Researcher: A phenylalanine on one of the target's loops lies within reach of two nanobody loops. The target is a DUF2283 domain-containing protein from Candidatus Methanofastidiosa, possibly just one domain of it.

Target: MDLLGGKLEASDKKLISYDSDCDILFVHSGYGSDEKFKGNFDVGDIVLDVSNKGKVRGIEVMNASEYLELNTDILNHLTDFEFQVNQHKNRIGITLVLIADQIKKEKDIIVPLAMALS

Starting nanobody: EVQLVESGGGLVQAGESLRLSCAASGSLRSFGVVGWYRQPPGKQREGVAAINRLQEIEYAESVKGRFAISKANAKNTVYLQMNSLRPEDTAVYYCKVSNADDEYWGQGTQVTVSS

Here is the predicted structure of the unmutated complex.
């Protein structure tokens, strides 16, 4: 049976989206070649989308204005982003660069891996 | 394991609208694609609409312009708004969630469109 939506698991689309009603920021870098969505880690205010190749491709930040210490005006006008992931034994460190017009805001996100994830 | 429960099906006349709901027992964020499928009488199950985490949407050509999929993560629910229904839309409608390794299906809800 042909499964509608199969291409959607492997989209190479880059997305930045802020939901001001819920105060949730979502960024996604898209997937590379032969790469698709596998699952996510949901830890506190952070959800990380992980691909079948073990790469973090998406970051969802709940309570984003408080977590990132950014006002909602900036969050509503974000146009681009970059992030770099450094995985360690007991944590994932993320450097997130958020871009609004000519303004860049760099934020560090630490996701502890000591919590059970199964 | 996630459980999916569809609702909103029923008997309607051609040209009318219905909205289907699919409530998930687990977080919809855990799945890369959420969608609706249908099985018309005597036919194979076919895709209707799907949405991913990047808010990209695919529709079957036969429903494009008439049906709209949406997702409410706060309510852990996916919807299918079905407008301008035709007798050919008569089917059991199923919601489905999937990721790279797993897929889960609901029990289905009957939609019957009479002329």
């Amino acid at each position: 049976m042909d499964l509608l939506g199969g291409k959607l698991e492997a989209s190479d689309k880059k997305l930045i989206s802020y939901d001001s009603d819920c105060d949730i920021l979502f960024v996604h870098s898209g997937y590379g070649s032969d790469e698709k969505f596998k699952g996510n880690f949901d830890v506190g205010d952070i959800v990380l989308d992980v691909s079948n190749k073990g790469k973090v491709r998406g970051i969802e930040v709940m309570n984003a204005s408080e977590y990132l210490e950014l006002n909602t005006d900036i969050l509503n006008h974000l146009t681009d982003f970059e992030f770099q992931v450094n995985q360690h034994k007991n944590r994932i460190g993320i450097t997130l660069v958020l871009i609004a017009d000519q303004i860049k805001k760099e934020k560090d996100i630490i996701v502890p891996l000591a919590m059970a994830l199964s | 394991e996630v459980q999916l429960v569809e609702s909103g099906g029923g008997l309607v006349q051609a040209g009318e609208s219905l909205r289907l709901s699919c409530a998930a027992s687990g977080s919809l964020r855990s799945f890369g694609v959420v969608g609706w499928y249908r099985q018309p009488p005597g036919k194979q199950r076919e895709g209707v609409a799907a949405i991913n985490r990047l808010q990209e949407i695919e529709y079957a050509e036969s429903v494009k312009g008439r049906f709209a999929i949406s997702k409410a993560n706060a309510k852990n629910t996916v919807y299918l708004q079905m407008n301008s229904l035709r007798p050919e839309d008569t089917a059991v409608y199923y919601c489905k969630v999937s990721n790279a390794d797993d897929e889960y299906w609901g029990q289905g809800t009957q939609v019957t469109v009479s002329s």

How do they meet?

Modeller: All structures and outcomes here are computed, with nothing measured in a lab. Numbering runs sequentially along each chain, without an antibody scheme. That phenylalanine is the target's F37, touched by CDR2 and CDR3. CDR1 reaches the target's N40 and E60, while CDR2 also meets its L8 and a patch around L15. Below, replaced residues are the binder's, and the partners they touch are the target's.

Researcher: The first step is G32K+N52D. G32 in CDR1 grazes F37, while N52 in CDR2 rests on L8 and hydrogen-bonds to its backbone. What happens?

Modeller: Predicted binding is greatly reduced, and no reliable pose emerges. Lysine may crowd the site, or aspartate may fail as a hydrogen-bond donor.

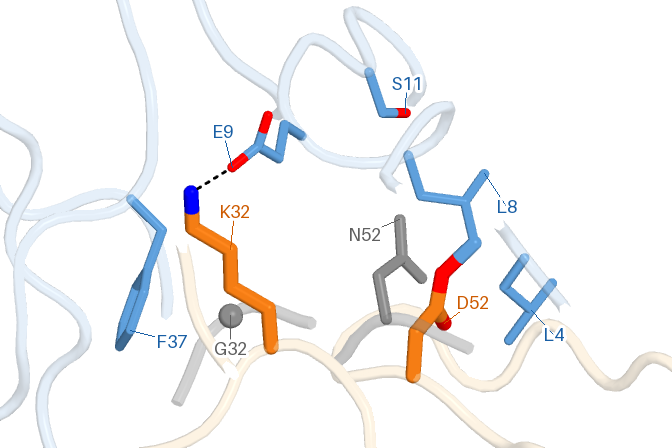
G32K+N52D near target L8 and F37, with old side chains gray, new ones orange and target residues blue. These views use one predicted model apiece and draw its polar contacts as dashes; the text goes by what most predictions agree on, which may be fewer bonds.

Researcher: What about S98R+A100F in CDR3? S98 hydrogen-bonds to E9, and A100 touches K36 and K38 and pairs with the backbone of F37.

Modeller: Predicted binding is greatly improved, making this the baseline. R98 forms a salt bridge with E9, lies against F37 and bonds to the K38 backbone. F100 pairs with that backbone too and covers K38 through F41. Charge matching and broader packing could both contribute.

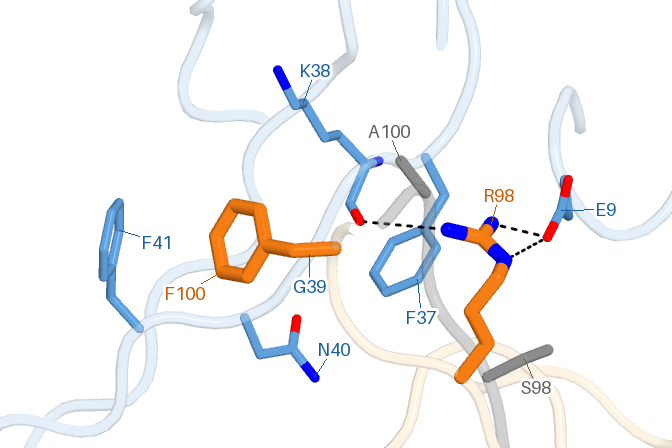
S98R+A100F by target E9 and F37 through F41, with the old binder overlaid on the new pose.

Researcher: Take V33A+F100I. V33 in CDR1 sits against L4 and L8, and F100 spans K38 through F41.

Modeller: This reduces predicted binding. A33 hardly reaches the leucines, and I100 keeps only K38, without the backbone bond. Lost packing at either position could explain it.

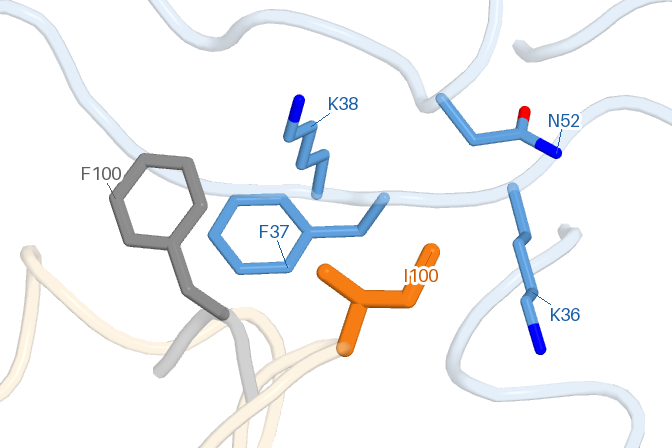
F100I by target K36, F37 and K38, with the old binder overlaid on the new pose.

Researcher: And R98E+F100G, changing the E9 salt bridge and that same ring?

Modeller: Predicted binding is sharply reduced. E98 puts a negative charge beside E9, while G100 keeps the backbone bond but loses the packing. Repulsion and the missing ring are both plausible causes.

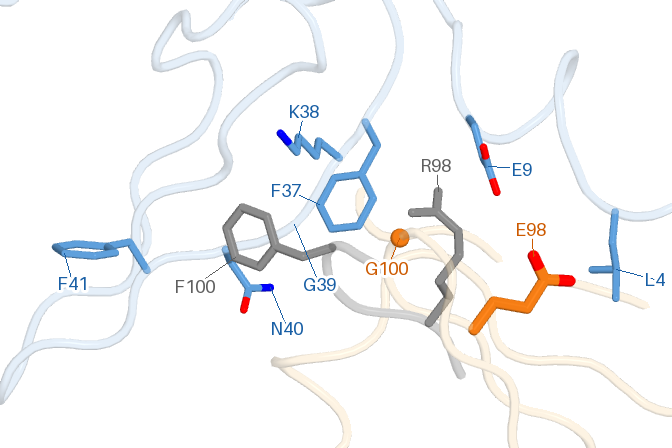
R98E+F100G near target E9 and K38 through F41.

Researcher: In CDR2, I51 brushes L8, and R53 touches F26 and pairs with E60. L54 contacts K13, L15 and H28, with a backbone bond to K13. How does I51D+R53K+L54P fare?

Modeller: It brings a large reduction in predicted binding. D51 has no lasting partner, K53 loses E60, and P54 shifts to H28 and Y31. Proline cannot donate a backbone hydrogen bond, though any of the three might unsettle the loop.

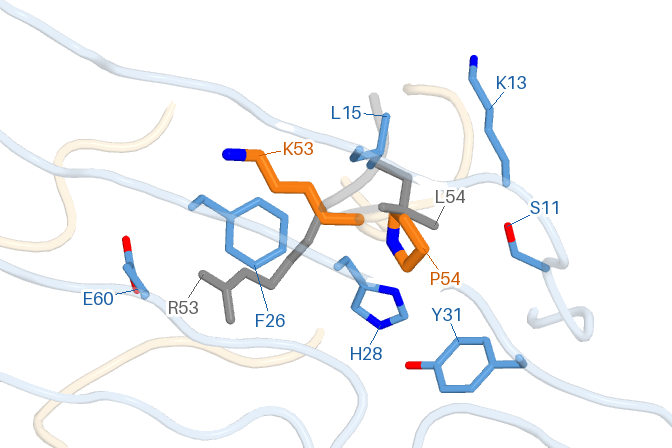
R53K+L54P near target K13, F26, H28, Y31 and E60.

Researcher: Consider F31W+V33P in CDR1, where F31 skims N40 and V33 rests on L4 and L8.

Modeller: Predicted binding is improved, and both replacements enter the baseline. W31 stays marginal, while P33 settles against E9 and F37, and binder S30 gains V47. Proline may shape the loop favorably, although this step cannot separate the replacements.

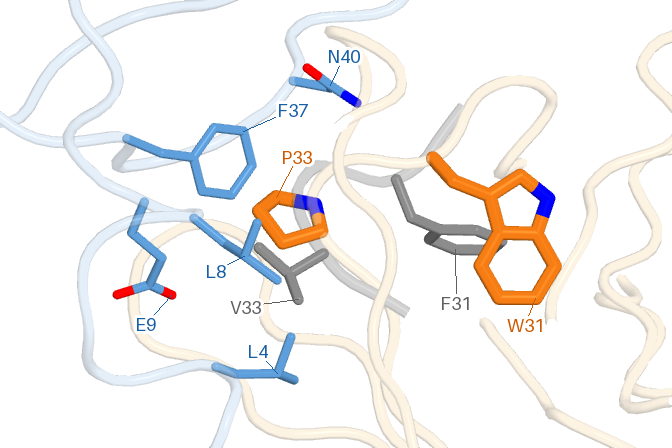
F31W+V33P near target L4, L8, E9, F37 and N40.

Researcher: What does L54M+R98K do? L54 covers K13, L15 and H28, and R98 pairs with E9.

Modeller: Predicted binding is essentially unchanged, so the baseline stays. M54 keeps the K13 backbone bond and lies against L15, F26 and H28. K98 bridges to D2 and E9. Each seems to preserve the chemistry its predecessor supplied.

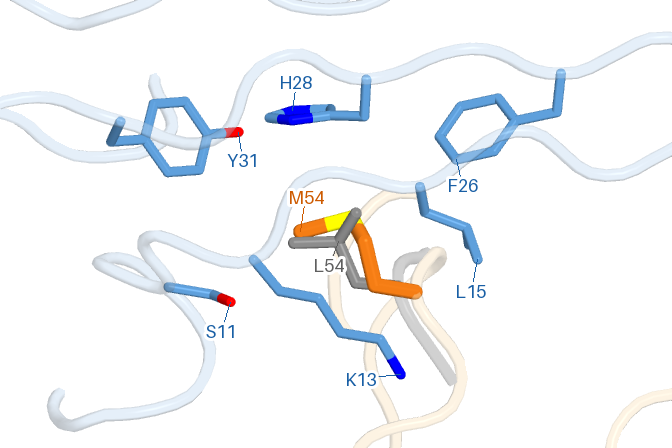
L54M among target K13, L15, F26 and H28.

Researcher: In V34Y+R98L, V34 of CDR1 has only a glancing contact with L4, and R98 has its E9 salt bridge.

Modeller: Here predicted binding is reduced. Y34 adds little, and L98 touches L4 and E9 without a polar bond. Leaving that carboxylate unpartnered may hurt, as may the bulkier tyrosine.

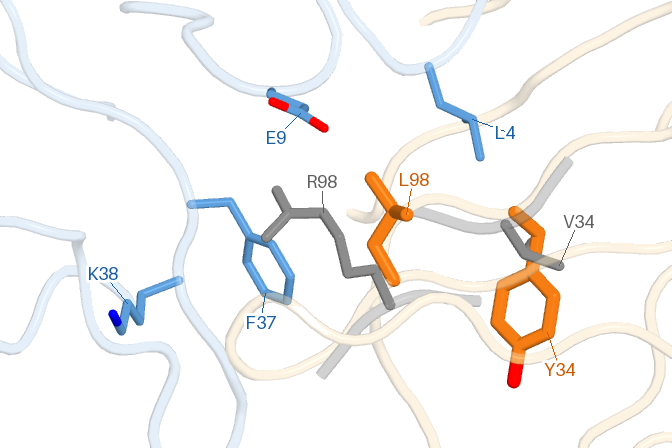
V34Y+R98L near target L4, E9 and F37.

Researcher: How about W31F+K96S+R98H? W31 skims N40, K96 in CDR3 pairs with D2 and touches L4, and R98 pairs with E9.

Modeller: The combination improves predicted binding and becomes the baseline. F31 remains peripheral, S96 touches M1, and H98 hydrogen-bonds to E9 while resting on E9 and F37. Two salt bridges disappear, so a close polar fit may matter more here than charge. The individual contributions are unresolved.

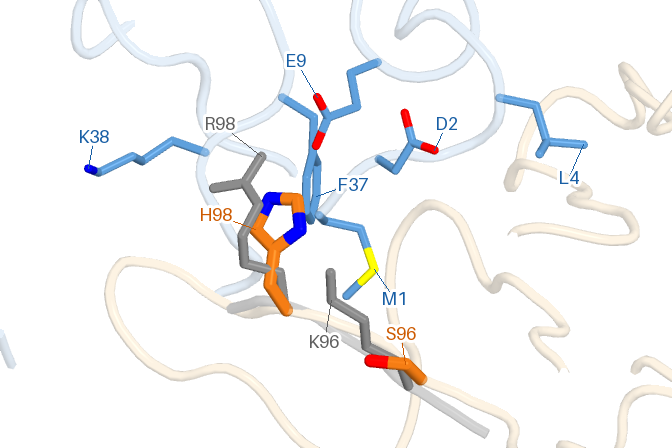
K96S+R98H near target M1, D2, E9 and F37.

Researcher: Now G32R+R53F+L54I. G32 grazes F37 and N40, R53 meets F26 and E60, and L54 holds the K13 patch.

Modeller: Predicted binding is much reduced. R32 reaches F37, but F53 moves to L15 and H28, giving up E60, and I54 loses H28 and the backbone bond. Binder R29 and S30 also lose bonds, suggesting that both loops are displaced.

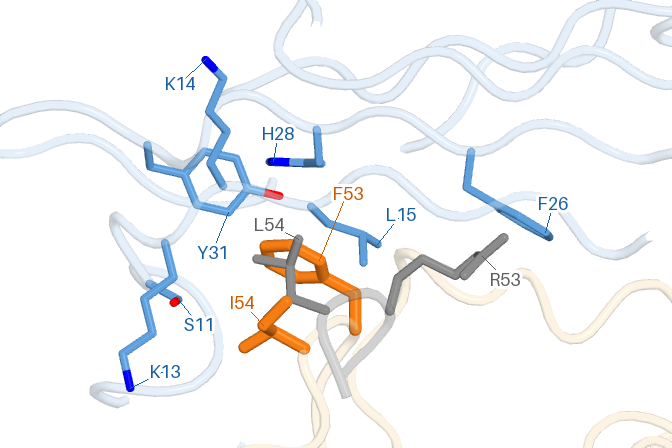
R53F+L54I near target K13, L15, F26 and H28.

Researcher: L28Y+I57M changes residues with faint contacts: L28 in CDR1 with N40 and D42, and I57 in CDR2 with L8.

Modeller: The result is reduced predicted binding. Neither newcomer gains a real contact, and binder R29 loses its D42 salt bridge and its hold on G44 and M62. The larger tyrosine may disturb its neighbor.

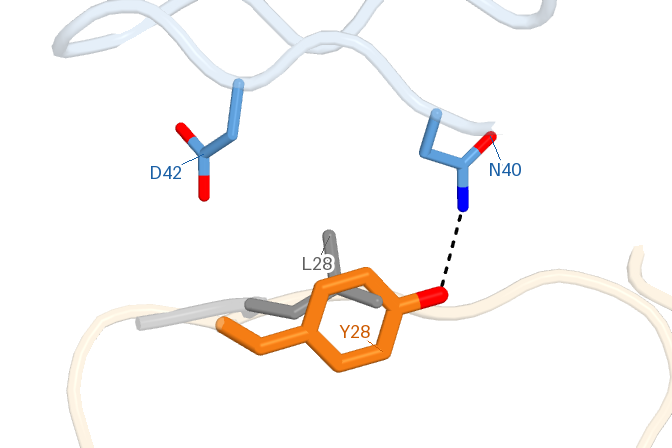
L28Y beside target N40 and D42.

Researcher: What of R29Q+Y59L? R29 holds D42 by salt bridge and backbone bond, bonds to the G44 backbone and touches M62. Y59, in CDR2, brushes L4.

Modeller: Predicted binding is reduced. Q29 merely grazes E60, which binder S30 no longer bonds to, and L59 remains marginal. Neutral, shorter glutamine probably cannot sustain arginine's network.

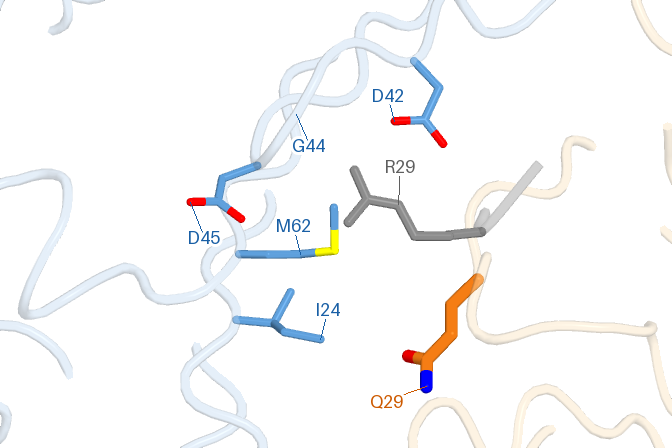
R29Q near target D42, G44 and M62.

Researcher: And L54I+D101Y? L54 sits on K13, L15 and H28, and D101 in CDR3 forms a salt bridge with K38.

Modeller: A steep reduction in predicted binding follows. I54 keeps the packing but loses the K13 backbone bond, while Y101 finds no stable partner. Isoleucine's branching near the backbone may fit poorly, and the lost charge pair may add to the cost.

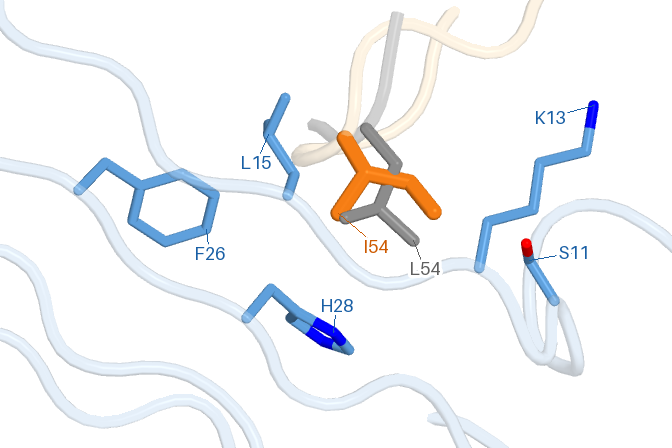
L54I against target K13, L15 and H28.

Researcher: P33V+S96K restores two starting residues. P33 currently touches L3, E9 and F37, and S96 touches M1.

Modeller: Predicted binding is strongly reduced. V33 lies against L4, L8 and E9, while K96 scarcely reaches L4 and does not regain D2. Binder R29 and S30 lose contacts too, consistent with proline helping to position CDR1, though lysine may share the blame.

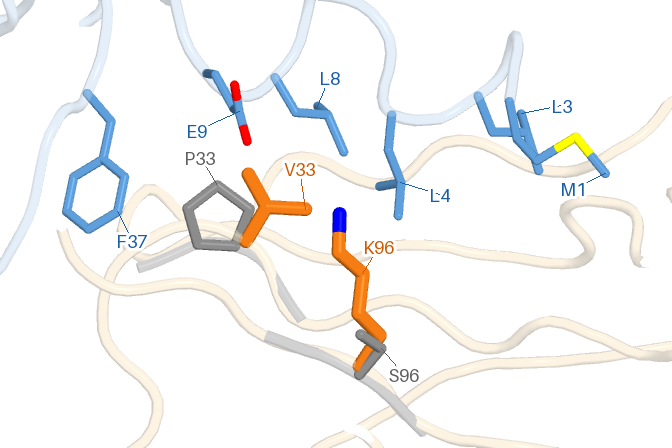
P33V+S96K near target M1, L3, L4, E9 and F37.

Researcher: With I51F+F100L, I51 only brushes L8, while F100 bonds to the K38 backbone and covers K38 through N40.

Modeller: Predicted binding is greatly reduced, with no dependable pose to inspect. Leucine may be a poor substitute for the flat ring, or F51 may strain the nanobody's own packing.

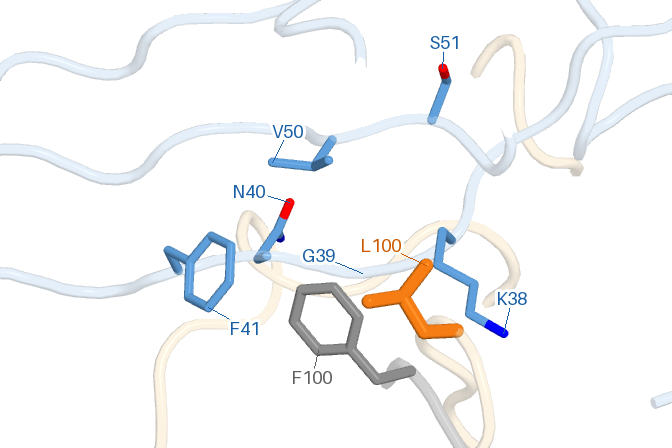
F100L near target K38 through F41, with the variant overlaid on the earlier design's pose.

Researcher: What comes of R29D+E103D? R29 engages D42, G44 and M62, and E103 in CDR3 touches M1.

Modeller: They reduce predicted binding heavily. D29 makes no persistent contact, D103 nearly loses M1, and binder S30 lets go of N40, V47 and E60. An acid probably suits this acidic patch badly.

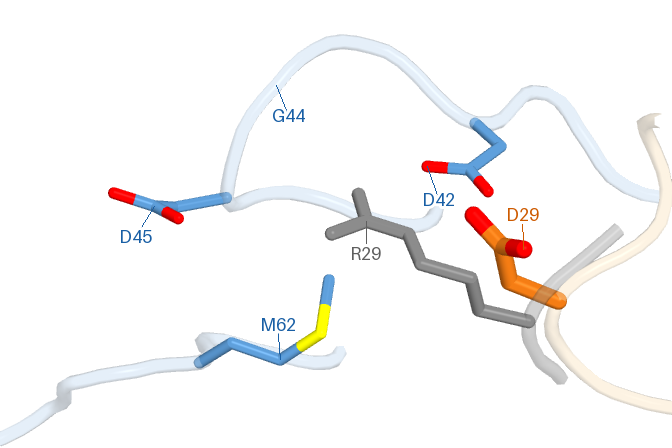
R29D near target D42, G44, D45 and M62.

Researcher: Take P33V+F100V, with P33 on L3, E9 and F37, and F100 along K38 through N40.

Modeller: Predicted binding is reduced by a wide margin. V33 touches L8 and E9, and V100 keeps only K38, without the backbone bond. Binder R29 trades its D42 salt bridge for one with E60, suggesting a shifted fit.

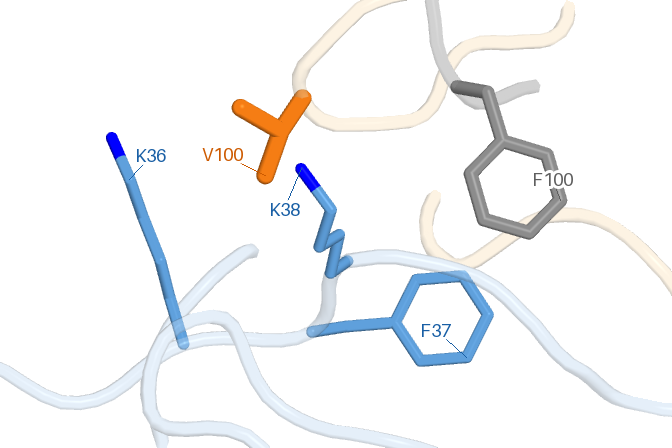
F100V by target K36, F37 and K38, with the old binder overlaid on the new pose.

Researcher: How about R53Y+F100P? R53 meets F26 and E60, and F100 pairs with the K38 backbone.

Modeller: Predicted binding is severely reduced, and the pose is uncertain. Tyrosine cannot form the salt bridge, and proline lacks a backbone NH, so either could be responsible.

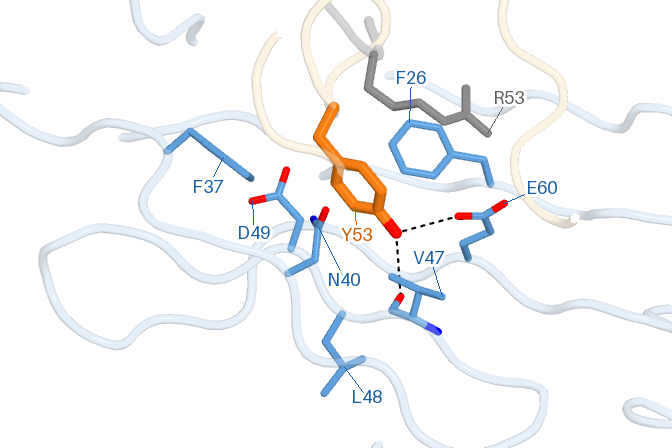
R53Y near target F26, D49 and E60.

Researcher: And R29K+P33G? R29 holds D42, G44 and M62, while P33 rests on L3, E9 and F37.

Modeller: This pair reduces predicted binding. K29 keeps the packing and hydrogen bonds but loses the D42 salt bridge, and G33 only skims L4. Glycine probably costs both packing and rigidity, though its effect is not isolated.

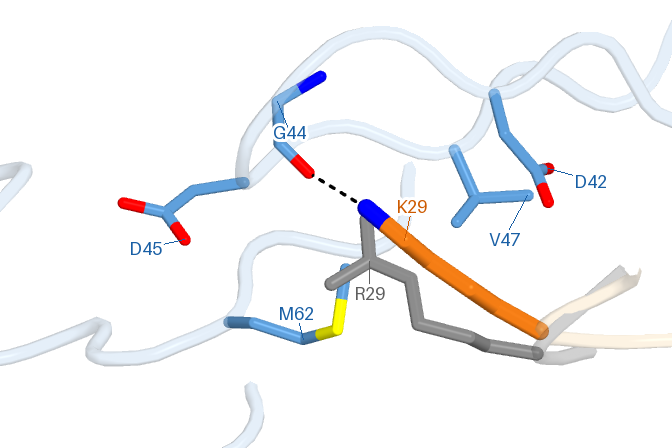
R29K near target D42, G44 and M62.

Researcher: Which design comes out best?

Modeller: The baseline from the ninth step, which differs from the start by V33P+K96S+S98H+A100F. Its predicted binding is greatly improved, and its interface is modelled with confidence.

Best design: EVQLVESGGGLVQAGESLRLSCAASGSLRSFGPVGWYRQPPGKQREGVAAINRLQEIEYAESVKGRFAISKANAKNTVYLQMNSLRPEDTAVYYCSVHNFDDEYWGQGTQVTVSS

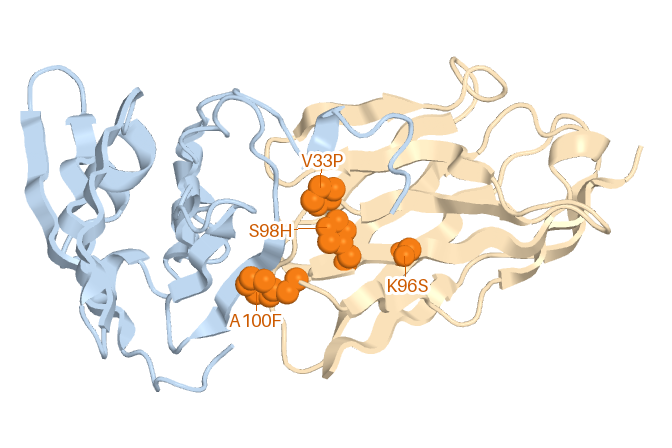
The final complex, with the target pale blue, the binder pale orange and side chains differing from the start as orange spheres.

Researcher: What does this target want from a binder?

Modeller: The predictions favor an aromatic ring at binder position 100 along the target's K38 through N40, beside an acidic D101 facing K38. At 98, they favor a hydrogen-bond donor for the target's E9, with histidine accompanied by a small S96 in the best design. They also favor proline at 33 against the target's F37, and arginines at 29 and 53 for its D42 and E60. Binder N52 bonds to the target's L8 backbone, and leucine or perhaps methionine at 54 suits the L15 patch.

They disfavor acids at binder positions 29 and 98, nonaromatic residues at 100, large cations at 32, aromatics at 53, and isoleucine or proline at 54. Because every step combines replacements, these preferences remain inferences.